# A helical minibinder against the ribonuclease P protein component

The surface covered by the binder was rich in arginine and lysine, and spanned helices, loops and a partly hydrophobic stretch of β-sheet. It belonged to the ribonuclease P protein component from the Parcubacteria group, and the binder was an 83-residue design of three helices. Nothing here was measured: structures and outcomes alike were computed.

Target sequence: MLKKTLRLSRADLDAFFRKRSKFAAGKLVSARFAENNLKYSRFAFVASFEDKQKKKGRAVLRNLLRRRISEIIRIMSENVKAGLDIVFFIKLKNQKAPAHEDLKEDILYVLSKSHLSRSIL

Starting design: QSEFEDEADDVFAENYTELVIESAALKKANGGTLSDADIDGLVDKQAGYFRDEFADVTPEQKKAADAVLAEMIRHFRRYPADQ

Predicted starting complex, target first:
Amino acid sequence: MLKKTLRLSRADLDAFFRKRSKFAAGKLVSARFAENNLKYSRFAFVASFEDKQKKKGRAVLRNLLRRRISEIIRIMSENVKAGLDIVFFIKLKNQKAPAHEDLKEDILYVLSKSHLSRSIL
Amino acid sequence: QSEFEDEADDVFAENYTELVIESAALKKANGGTLSDADIDGLVDKQAGYFRDEFADVTPEQKKAADAVLAEMIRHFRRYPADQ
């Protein structure tokens, strides 16, 4: 799990949505990001389900995705530019988790494409 | 924090994001305004989805989830007025 200081709280998300943000999209995830006034970057992850009527297993799937994405961000966070609030979005189709390596590659792609990495990925 | 608290934060993030996106889309479709009825409708729909995620939890967890939902609604109702 990410350190608590690197996570956006509910109040931080409210503030984030009130700011103008930039956007980048990959195959599986997209990101919105905005400058903060801190010496480090903070992260959030938003999963949404395409079929609102299909409720079975959602909590399990959210927990799985949170664990996987938190680990990816933890590993990559030293290579992310400081001073940004970054929110990743994924829309889940057919109630299936994408493969871990596909998530990792796509998050790396989005960070590189948006010039959020400290080096070219 | 606990797995329940993480789940409540995830459900908050999902539903608040959808409220913001759908309100912006509806405002645009209406020519730049949202009526009180529009806002109430968006909130009622999203609160329903939120509550469904916590239908089968302990009474203590239900109380905590309801507090998170109340927070989401309070933030959202303030958000449309600020735009």
């Amino acid at each position: 799990m990410l350190k608590k200081t690197l996570r956006l709280s509910r109040a931080d998300l409210d503030a984030f949505f009130r700011k103008r943000s930039k956007f980048a999209a990959g195959k599986l995830v997209s990101a919105r990001f905005a400058e903060n006034n801190l010496k480090y970057s903070r992260f959030a992850f938003v999963a949404s389900f395409e079929d609102k009527q299909k409720k079975k297993g959602r909590a399990v799937l959210r927990n799985l995705l949170r664990r996987r994405i938190s680990e990816i961000i933890r590993i990559m966070s030293e290579n992310v530019k400081a001073g940004l609030d970054i929110v990743f979005f994924i829309k889940l189709k057919n109630q299936k988790a994408p493969a871990h390596e596909d998530l990792k590659e796509d998050i790396l792609y989005v960070l590189s494409k948006s010039h959020l990495s400290r080096s070219i990925l | 924090q606990s797995e329940f608290e993480d789940e409540a934060d995830d459900v908050f993030a999902e539903n608040y994001t959808e409220l913001v996106i759908e309100s912006a889309a509806l405002k645009k479709a209406n020519g730049g305004t949202l009526s009180d009825a529009d806002i109430d409708g968006l909130v009622d729909k999203q609160a329903g989805y939120f509550r469904d995620e916590f239908a089968d939890v302990t009474p203590e967890q239900k109380k905590a989830a309801d507090a998170v939902l109340a927070e989401m609604i309070r933030h959202f109702r303030r958000y449309p007025a600020d735009q």

Every edit was made in the binder, and each candidate was compared with the current lead, initially the starting design.

## 1. Position 80

The first candidate changed Pro80 to Val in helix 3, where the proline had no persistent contact with the target. The prediction was enhanced binding, and this became the current lead. Valine made no lasting contact either, and backbone hydrogen bonds involving target Phe17 and Arg18 disappeared. The contacts did not explain the gain, although removing proline may have eased the helix.

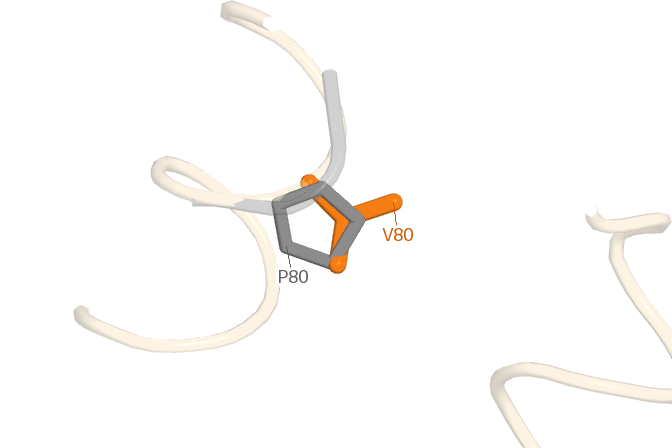
Pro80 to Val, with no target residue near enough to draw; close-ups show old side chains in gray, new ones in orange and target residues in blue. The close-ups each come from a single predicted structure, whose polar contacts are dashed; some don't hold up in repeat predictions, and the text doesn't count them.

## 2. Positions 16 and 78

This candidate changed Tyr16 to Ile and Arg78 to Thr. Tyr16, in helix 1, lay against target Asp14 and Phe17 and hydrogen-bonded to the aspartate; Arg78 formed a salt bridge with that aspartate, near target Arg18. The edited binder was expected to bind less avidly than the current lead. Isoleucine only grazed target Phe17, and threonine rested on target Arg18. Losing polar partners for target Asp14 was a plausible cause.

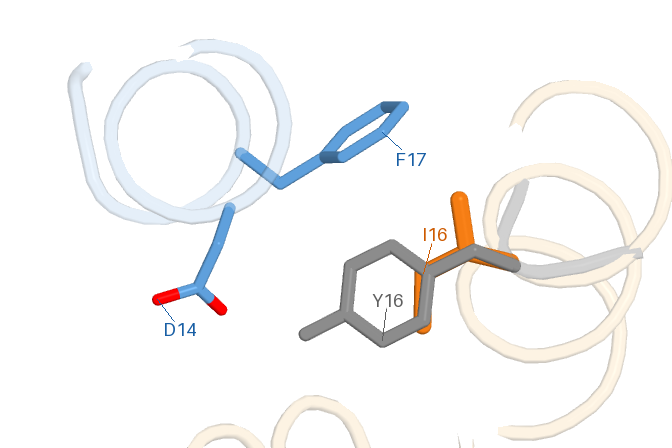
Tyr16 to Ile, with target Asp14 and Phe17.

## 3. Positions 18 and 53

Here the edits were Glu18 to Leu and Glu53 to Asp. Glu18 paired with target Lys52, and Glu53, in helix 2, with target Arg58 and Arg62. With both applied, predicted binding was about maintained, and the current lead stood. Leucine merely brushed the lysine, while aspartate kept the salt bridge to target Arg62, suggesting that a shorter acid could serve here.

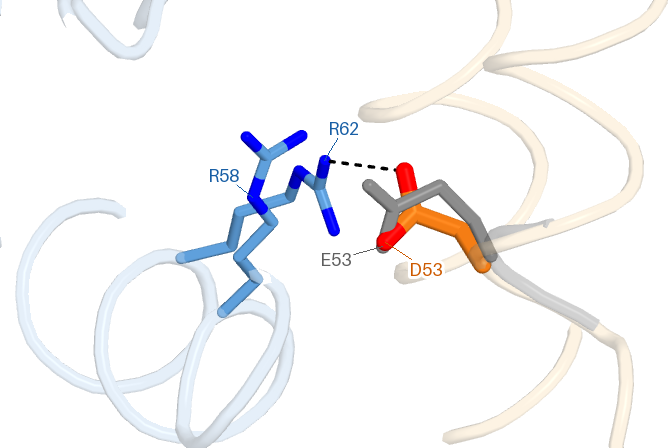
Glu53 to Asp, with target Arg58 and Arg62.

## 4. Positions 8 and 15

Ala8 to Val and Asn15 to Leu altered helix 1 residues that had no sustained target contact. The calculation indicated enhanced binding, and both edits entered the current lead. Valine stayed clear of the target and leucine skimmed target Lys52. Nearby, binder Glu14 gained a hydrogen bond to the backbone of target Phe49, and binder Glu18 one to target Ser48. The benefit may therefore have been indirect, through better seating of the helix.

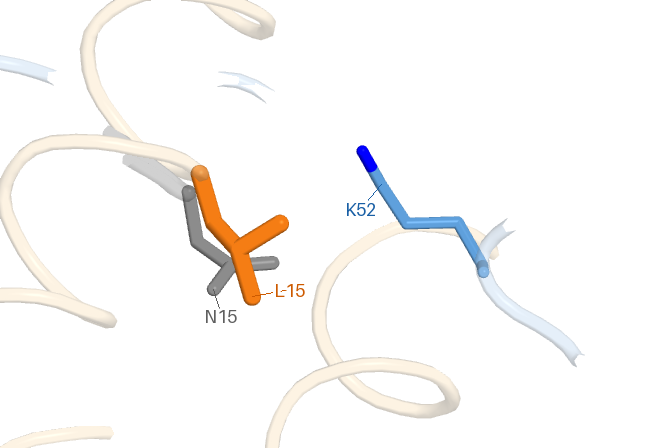
Asn15 to Leu, with target Lys52.

## 5. Positions 53 and 75

Glu53 to Lys was combined with His75 to Asn. The glutamate bridged target Arg58 and Arg62, and the histidine, in helix 3, hydrogen-bonded to target Asp14. This binder was predicted to bind far less avidly and was set aside. Lysine placed positive charge beside target Arg62, while asparagine touched the aspartate without the hydrogen bond. Repulsion probably contributed, though the effects were not separated.

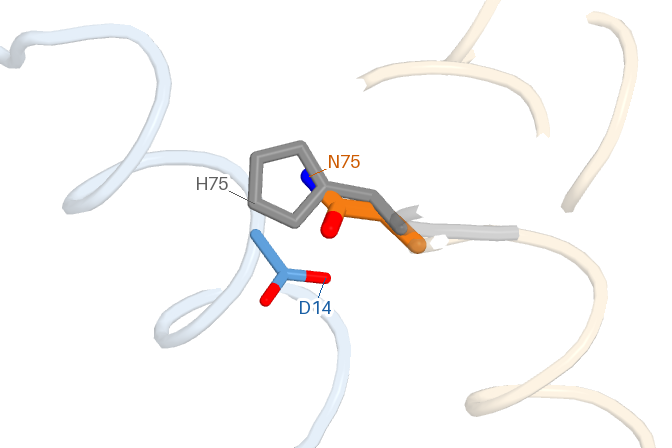
His75 to Asn, with target Asp14.

## 6. Positions 9 and 14

The next candidate carried Asp9 to Ser and Glu14 to Arg. Asp9 paired with target Arg10. Glu14 lay on target Ala47 and Ser48, hydrogen-bonded to the backbone of target Phe49, and formed salt bridges with target Lys52 and Arg62. With these edits, modelled binding was greatly reduced. Serine hardly reached its former partner. Arginine found the backbone of target Ala47 but sat close to target Arg62, so attraction had probably given way to repulsion.

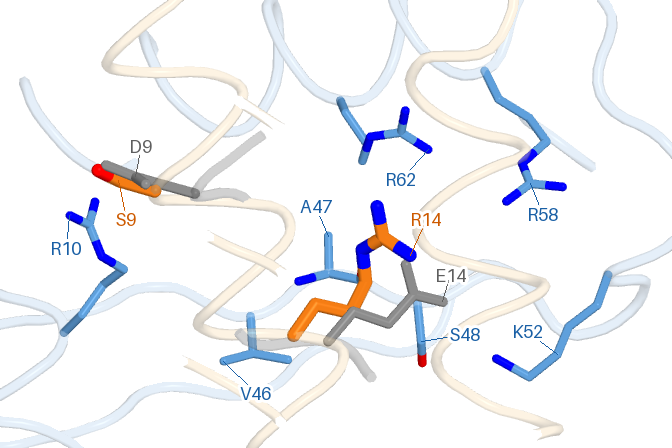
Glu14 to Arg and Asp9 to Ser, with target Arg10, Ser48, Lys52 and Arg62 among the residues drawn.

## 7. Positions 14 and 18

Glu14 to Leu and Glu18 to Leu replaced the acids that shared target Lys52 and Ser48. The predicted effect was reduced binding. Leu14 settled against target Val46 and Ser48, whereas Leu18 held no contact. Since leucine at 18 had been tolerated in candidate 3, the lost polar interactions at 14 were the likelier cause.

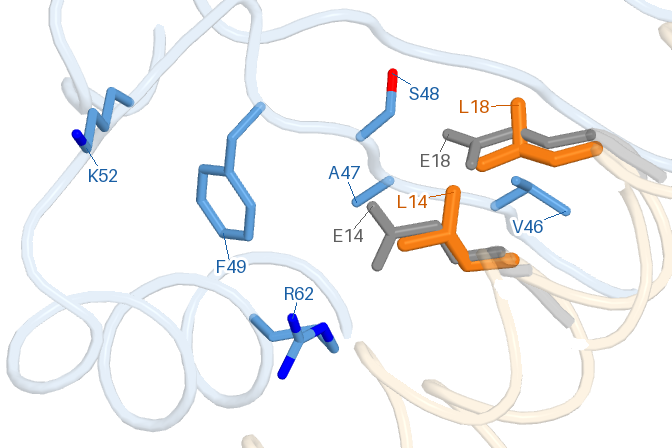
Glu14 to Leu and Glu18 to Leu, with target Val46, Ser48, Phe49, Lys52 and Arg62 among the residues drawn.

## 8. Position 81

Ala81 to Lys changed a residue near the end of helix 3 that did not engage the target. The binder was expected to bind about as avidly as the current lead, which was retained. Lysine also remained out of contact, which may explain why an added positive charge was tolerated.

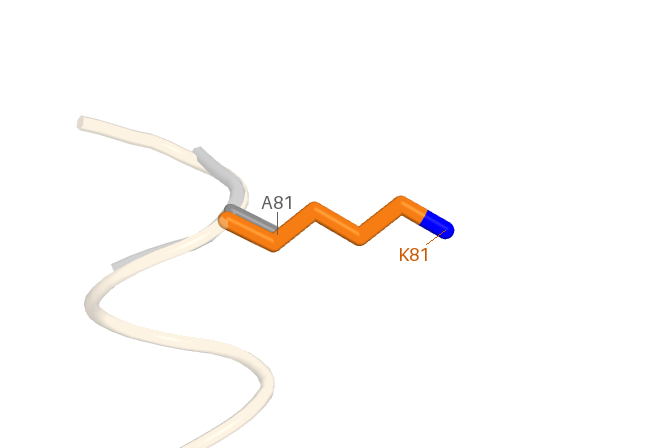
Ala81 to Lys, with no target residue within drawing range.

## 9. Positions 14 and 79

This candidate joined Glu14 to Met with Tyr79 to Phe. Glu14 linked the target's strand to its Lys52 and Arg62, and Tyr79 rested against target Arg18. With both in place, predicted binding fell sharply. Phenylalanine preserved its packing. Methionine lay along target Ala47, Ser48 and Phe49 but formed neither the salt bridges nor the backbone hydrogen bond, suggesting that bulk could not replace the carboxylate.

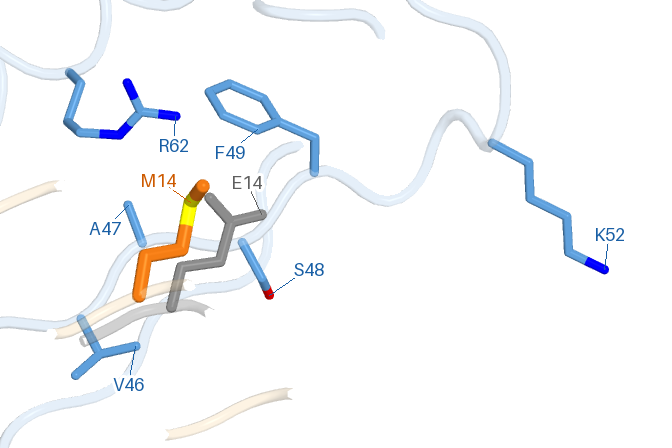
Glu14 to Met, with target Ala47, Ser48, Phe49, Lys52 and Arg62 among the residues drawn.

## 10. Positions 49 and 79

Tyr49 to Trp and Tyr79 to Glu replaced rings lying against target Lys52 and Arg18, respectively. The calculation pointed to reduced binding. Tryptophan, in helix 2, extended its contact to target Gln53. Glutamate lost the packing and approached target Asp14, which also lost its hydrogen bond from binder His75. Even on this basic protein, an acid may have been unwelcome beside a local negative charge.

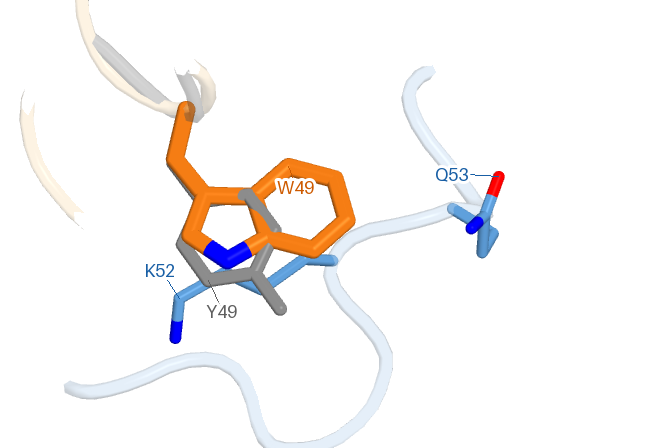
Tyr49 to Trp, with target Lys52 and Gln53.

## 11. Positions 10 and 16

Asp10 to Pro was paired with Tyr16 to Leu. The aspartate formed a salt bridge with target Arg66, and the tyrosine engaged target Asp14 and Phe17. The resulting binder was predicted to bind less avidly. Proline scarcely touched target Arg62, and target Arg66 lost binder Asp6 as a partner too. Leucine kept only the contact with target Phe17. Helix distortion by proline and loss of the tyrosine hydroxyl were both possible causes.

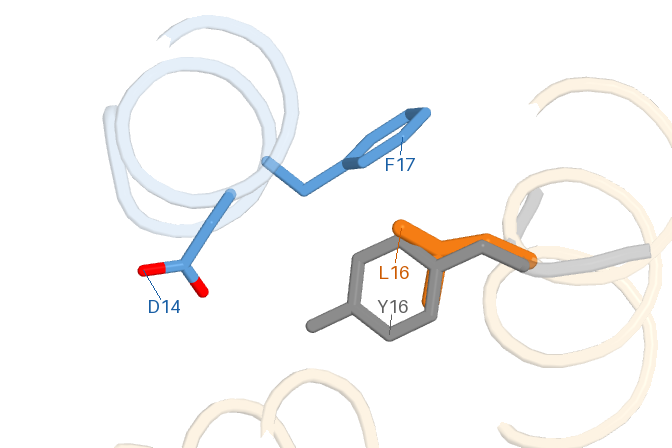
Tyr16 to Leu, with target Asp14 and Phe17.

## 12. Positions 11 and 14

The edits here were Val11 to Phe and Glu14 to Ile, at residues that met target Arg62 by packing and by a salt bridge, respectively. With these applied, computed binding was reduced. Phenylalanine still lay on the arginine, while isoleucine contacted only target Val46 and Ala47. Again, hydrophobic contact at 14 seemed a poor exchange for polar bonds.

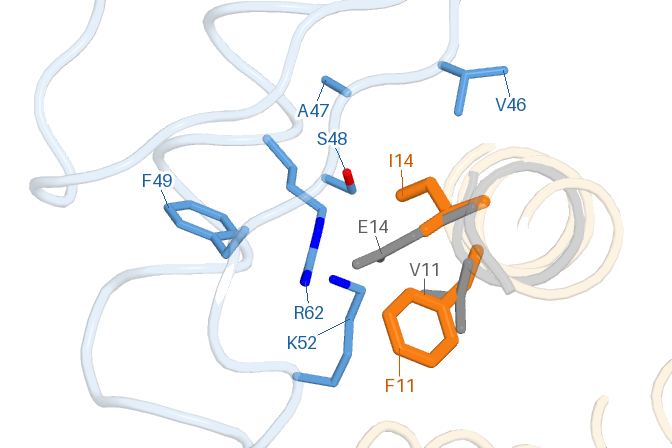
Glu14 to Ile and Val11 to Phe, with target Val46, Ala47, Lys52 and Arg62 among the residues drawn.

## 13. Positions 78 and 79

Arg78 to Lys and Tyr79 to Phe altered neighbours facing target Arg18, the first presenting a like charge and the second packing against it. Essentially no change in binding was predicted, and neither edit was kept. Lysine made only glancing contact, and phenylalanine covered target Phe17 and Arg18. The hydroxyl at 79 thus appeared dispensable, which pointed to methionine as the liability in candidate 9.

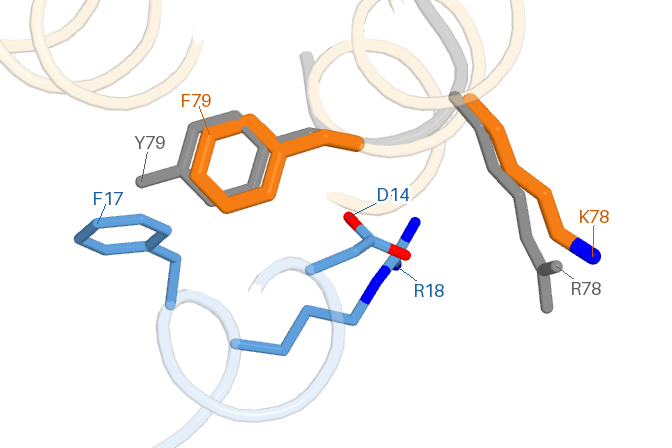
Tyr79 to Phe and Arg78 to Lys, with target Asp14, Phe17 and Arg18.

## 14. Positions 53 and 68

This candidate combined Glu53 to Ala with Val68 to Asp. Glu53 paired with target Arg58 and Arg62, while Val68, in helix 3, lay against target Arg10. It was expected to bind far less avidly than the current lead. Alanine lost contact altogether. Aspartate gained a salt bridge to target Arg10, although binder Glu71 ceased to pack there. Removing the acid at 53 probably mattered, but a charge at 68 could also have been costly.

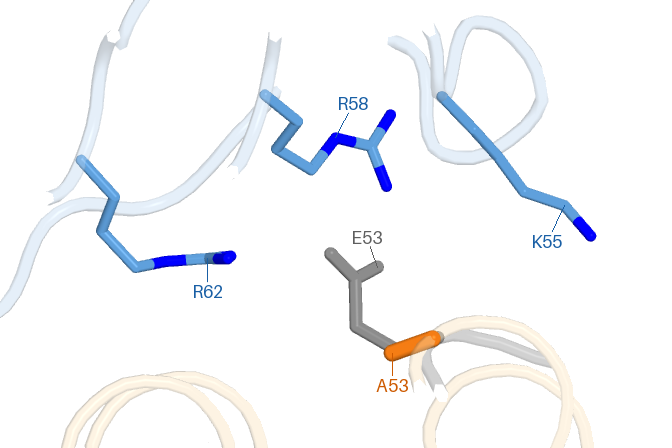
Glu53 to Ala, with target Lys55, Arg58 and Arg62.

## 15. Position 14

Glu14 to Arg was examined alone, replacing the partner of target Lys52, Arg62 and the Phe49 backbone. With this edit, predicted binding was greatly reduced. Arginine crowded the like charge of target Arg62, and binder Asp6 and Glu18 lost their bonds to target Arg66 and Ser48, respectively. This charge reversal was therefore sufficient for a loss like that of candidate 6.

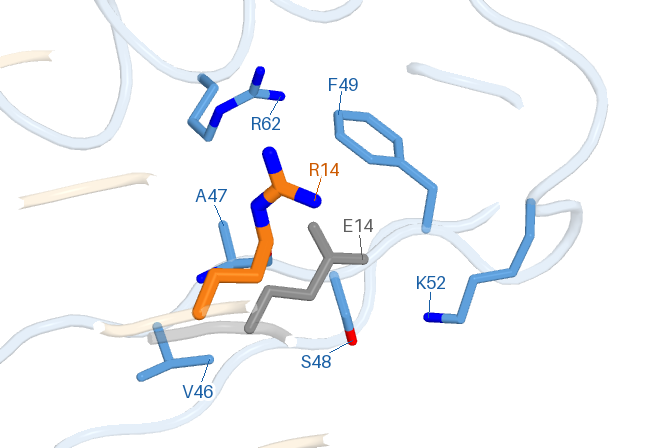
Glu14 to Arg, with target Val46, Ala47, Lys52 and Arg62 among the residues drawn.

## 16. Positions 11 and 82

Val11 to Arg was made together with Asp82 to Ala. The valine lay on target Arg62, and the aspartate paired with target Arg18. The prediction was a large reduction in binding. Arginine kept the packing but brought a like charge to target Arg62, and alanine gave up the salt bridge. Either change could have weakened the electrostatic match.

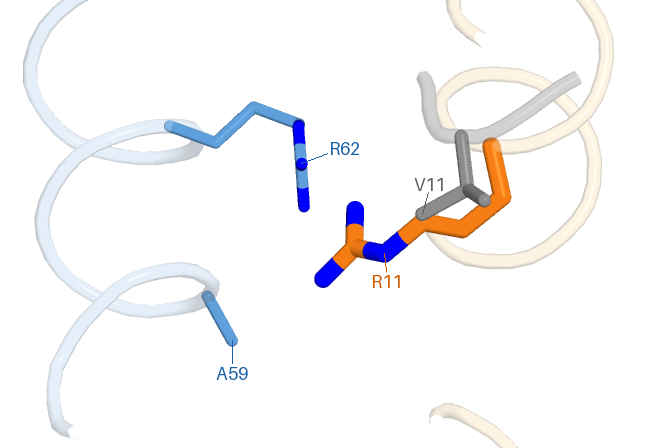
Val11 to Arg, with target Ala59 and Arg62.

## 17. Positions 18 and 68

Glu18 to Met and Val68 to Ala replaced a polar partner of target Ser48 and Lys52 and a packing partner of target Arg10. This binder was predicted to bind far less avidly. Only faint contacts with target Ser48 and Arg10 remained at these positions, and binder Glu14 lost its backbone hydrogen bond. Given the earlier tolerance of leucine at 18, the loss of valine may have mattered, though neither edit was isolated.

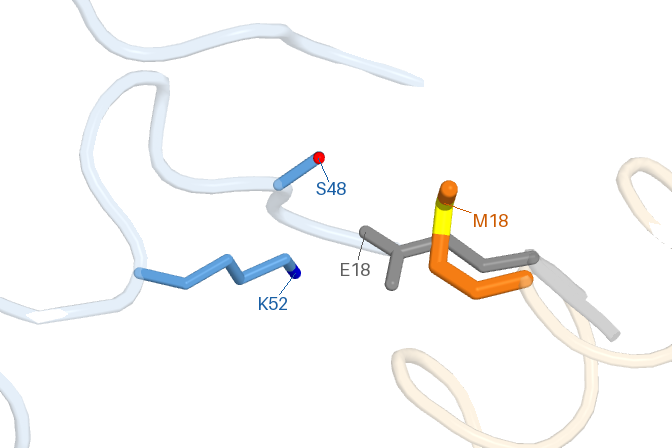
Glu18 to Met, with target Ser48 and Lys52.

## 18. Positions 7 and 75

This candidate changed Glu7 to Tyr and His75 to Arg. Glu7, in helix 1, rested on target Ala59, and His75 hydrogen-bonded to target Asp14. With both applied, predicted binding was enhanced, and this became the current lead. Tyrosine covered target Ala59 and Arg62 and hydrogen-bonded to the latter. Arginine lay against target Ala11 and formed a salt bridge with target Asp14. Both the broader packing and the new charge pair plausibly helped, in unknown proportions.

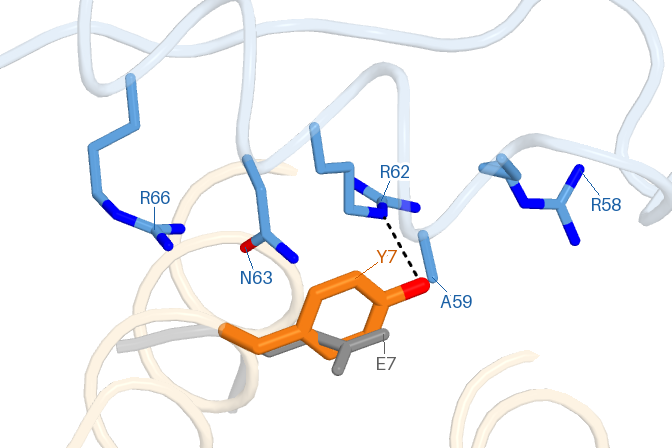
Glu7 to Tyr, with target Arg58, Ala59, Arg62, Asn63 and Arg66.

## The resulting design

The best design overall was candidate 18, carrying Glu7 to Tyr, Ala8 to Val, Asn15 to Leu, His75 to Arg and Pro80 to Val. It was predicted to bind far better than the starting design, and its interface was modelled with confidence.

Final design: QSEFEDYVDDVFAELYTELVIESAALKKANGGTLSDADIDGLVDKQAGYFRDEFADVTPEQKKAADAVLAEMIRRFRRYVADQ

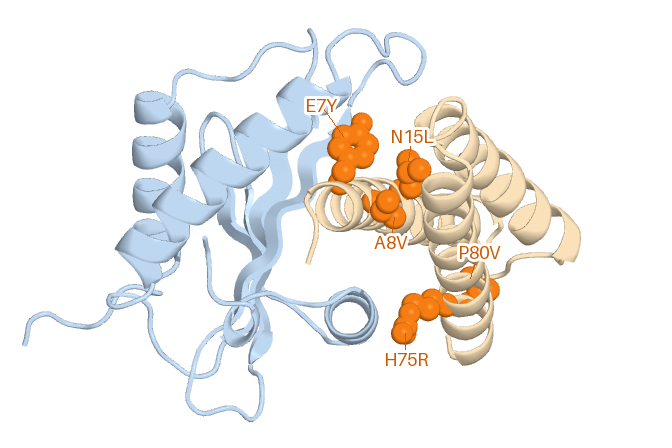
The whole final complex, with the target in pale blue, the binder in pale orange and side chains that differ from the start as orange spheres.

## What the target wants from a binder

The predictions favored acids facing the target's basic residues. The clearest case was binder Glu14, between target Lys52, Arg62 and the Phe49 backbone; every candidate that replaced it fared worse. An acid at binder position 53, glutamate or aspartate, also appeared important. Binder Asp6, Asp9, Asp10, Glu18, Asp52, Glu71 and Asp82 supplied further salt bridges, though their individual value was not established.

Around target Asp14 and Phe17, the predictions favored hydrogen-bond donors and rings: tyrosine at binder position 16, arginine at 75 and an aromatic residue at 79. Tyrosine at 7 and valine at 11 and 68 provided packing against target arginines, while valine at 8 and 80 and leucine at 15 accompanied gains with little or no direct contact. Most of these preferences were inferred from paired edits.

The predictions argued against positive charge near target Arg62, at binder positions 11, 14 and 53, and against hydrophobic replacements for Glu14. More tentatively, they also disfavored an acid beside target Asp14 and proline within helix 1.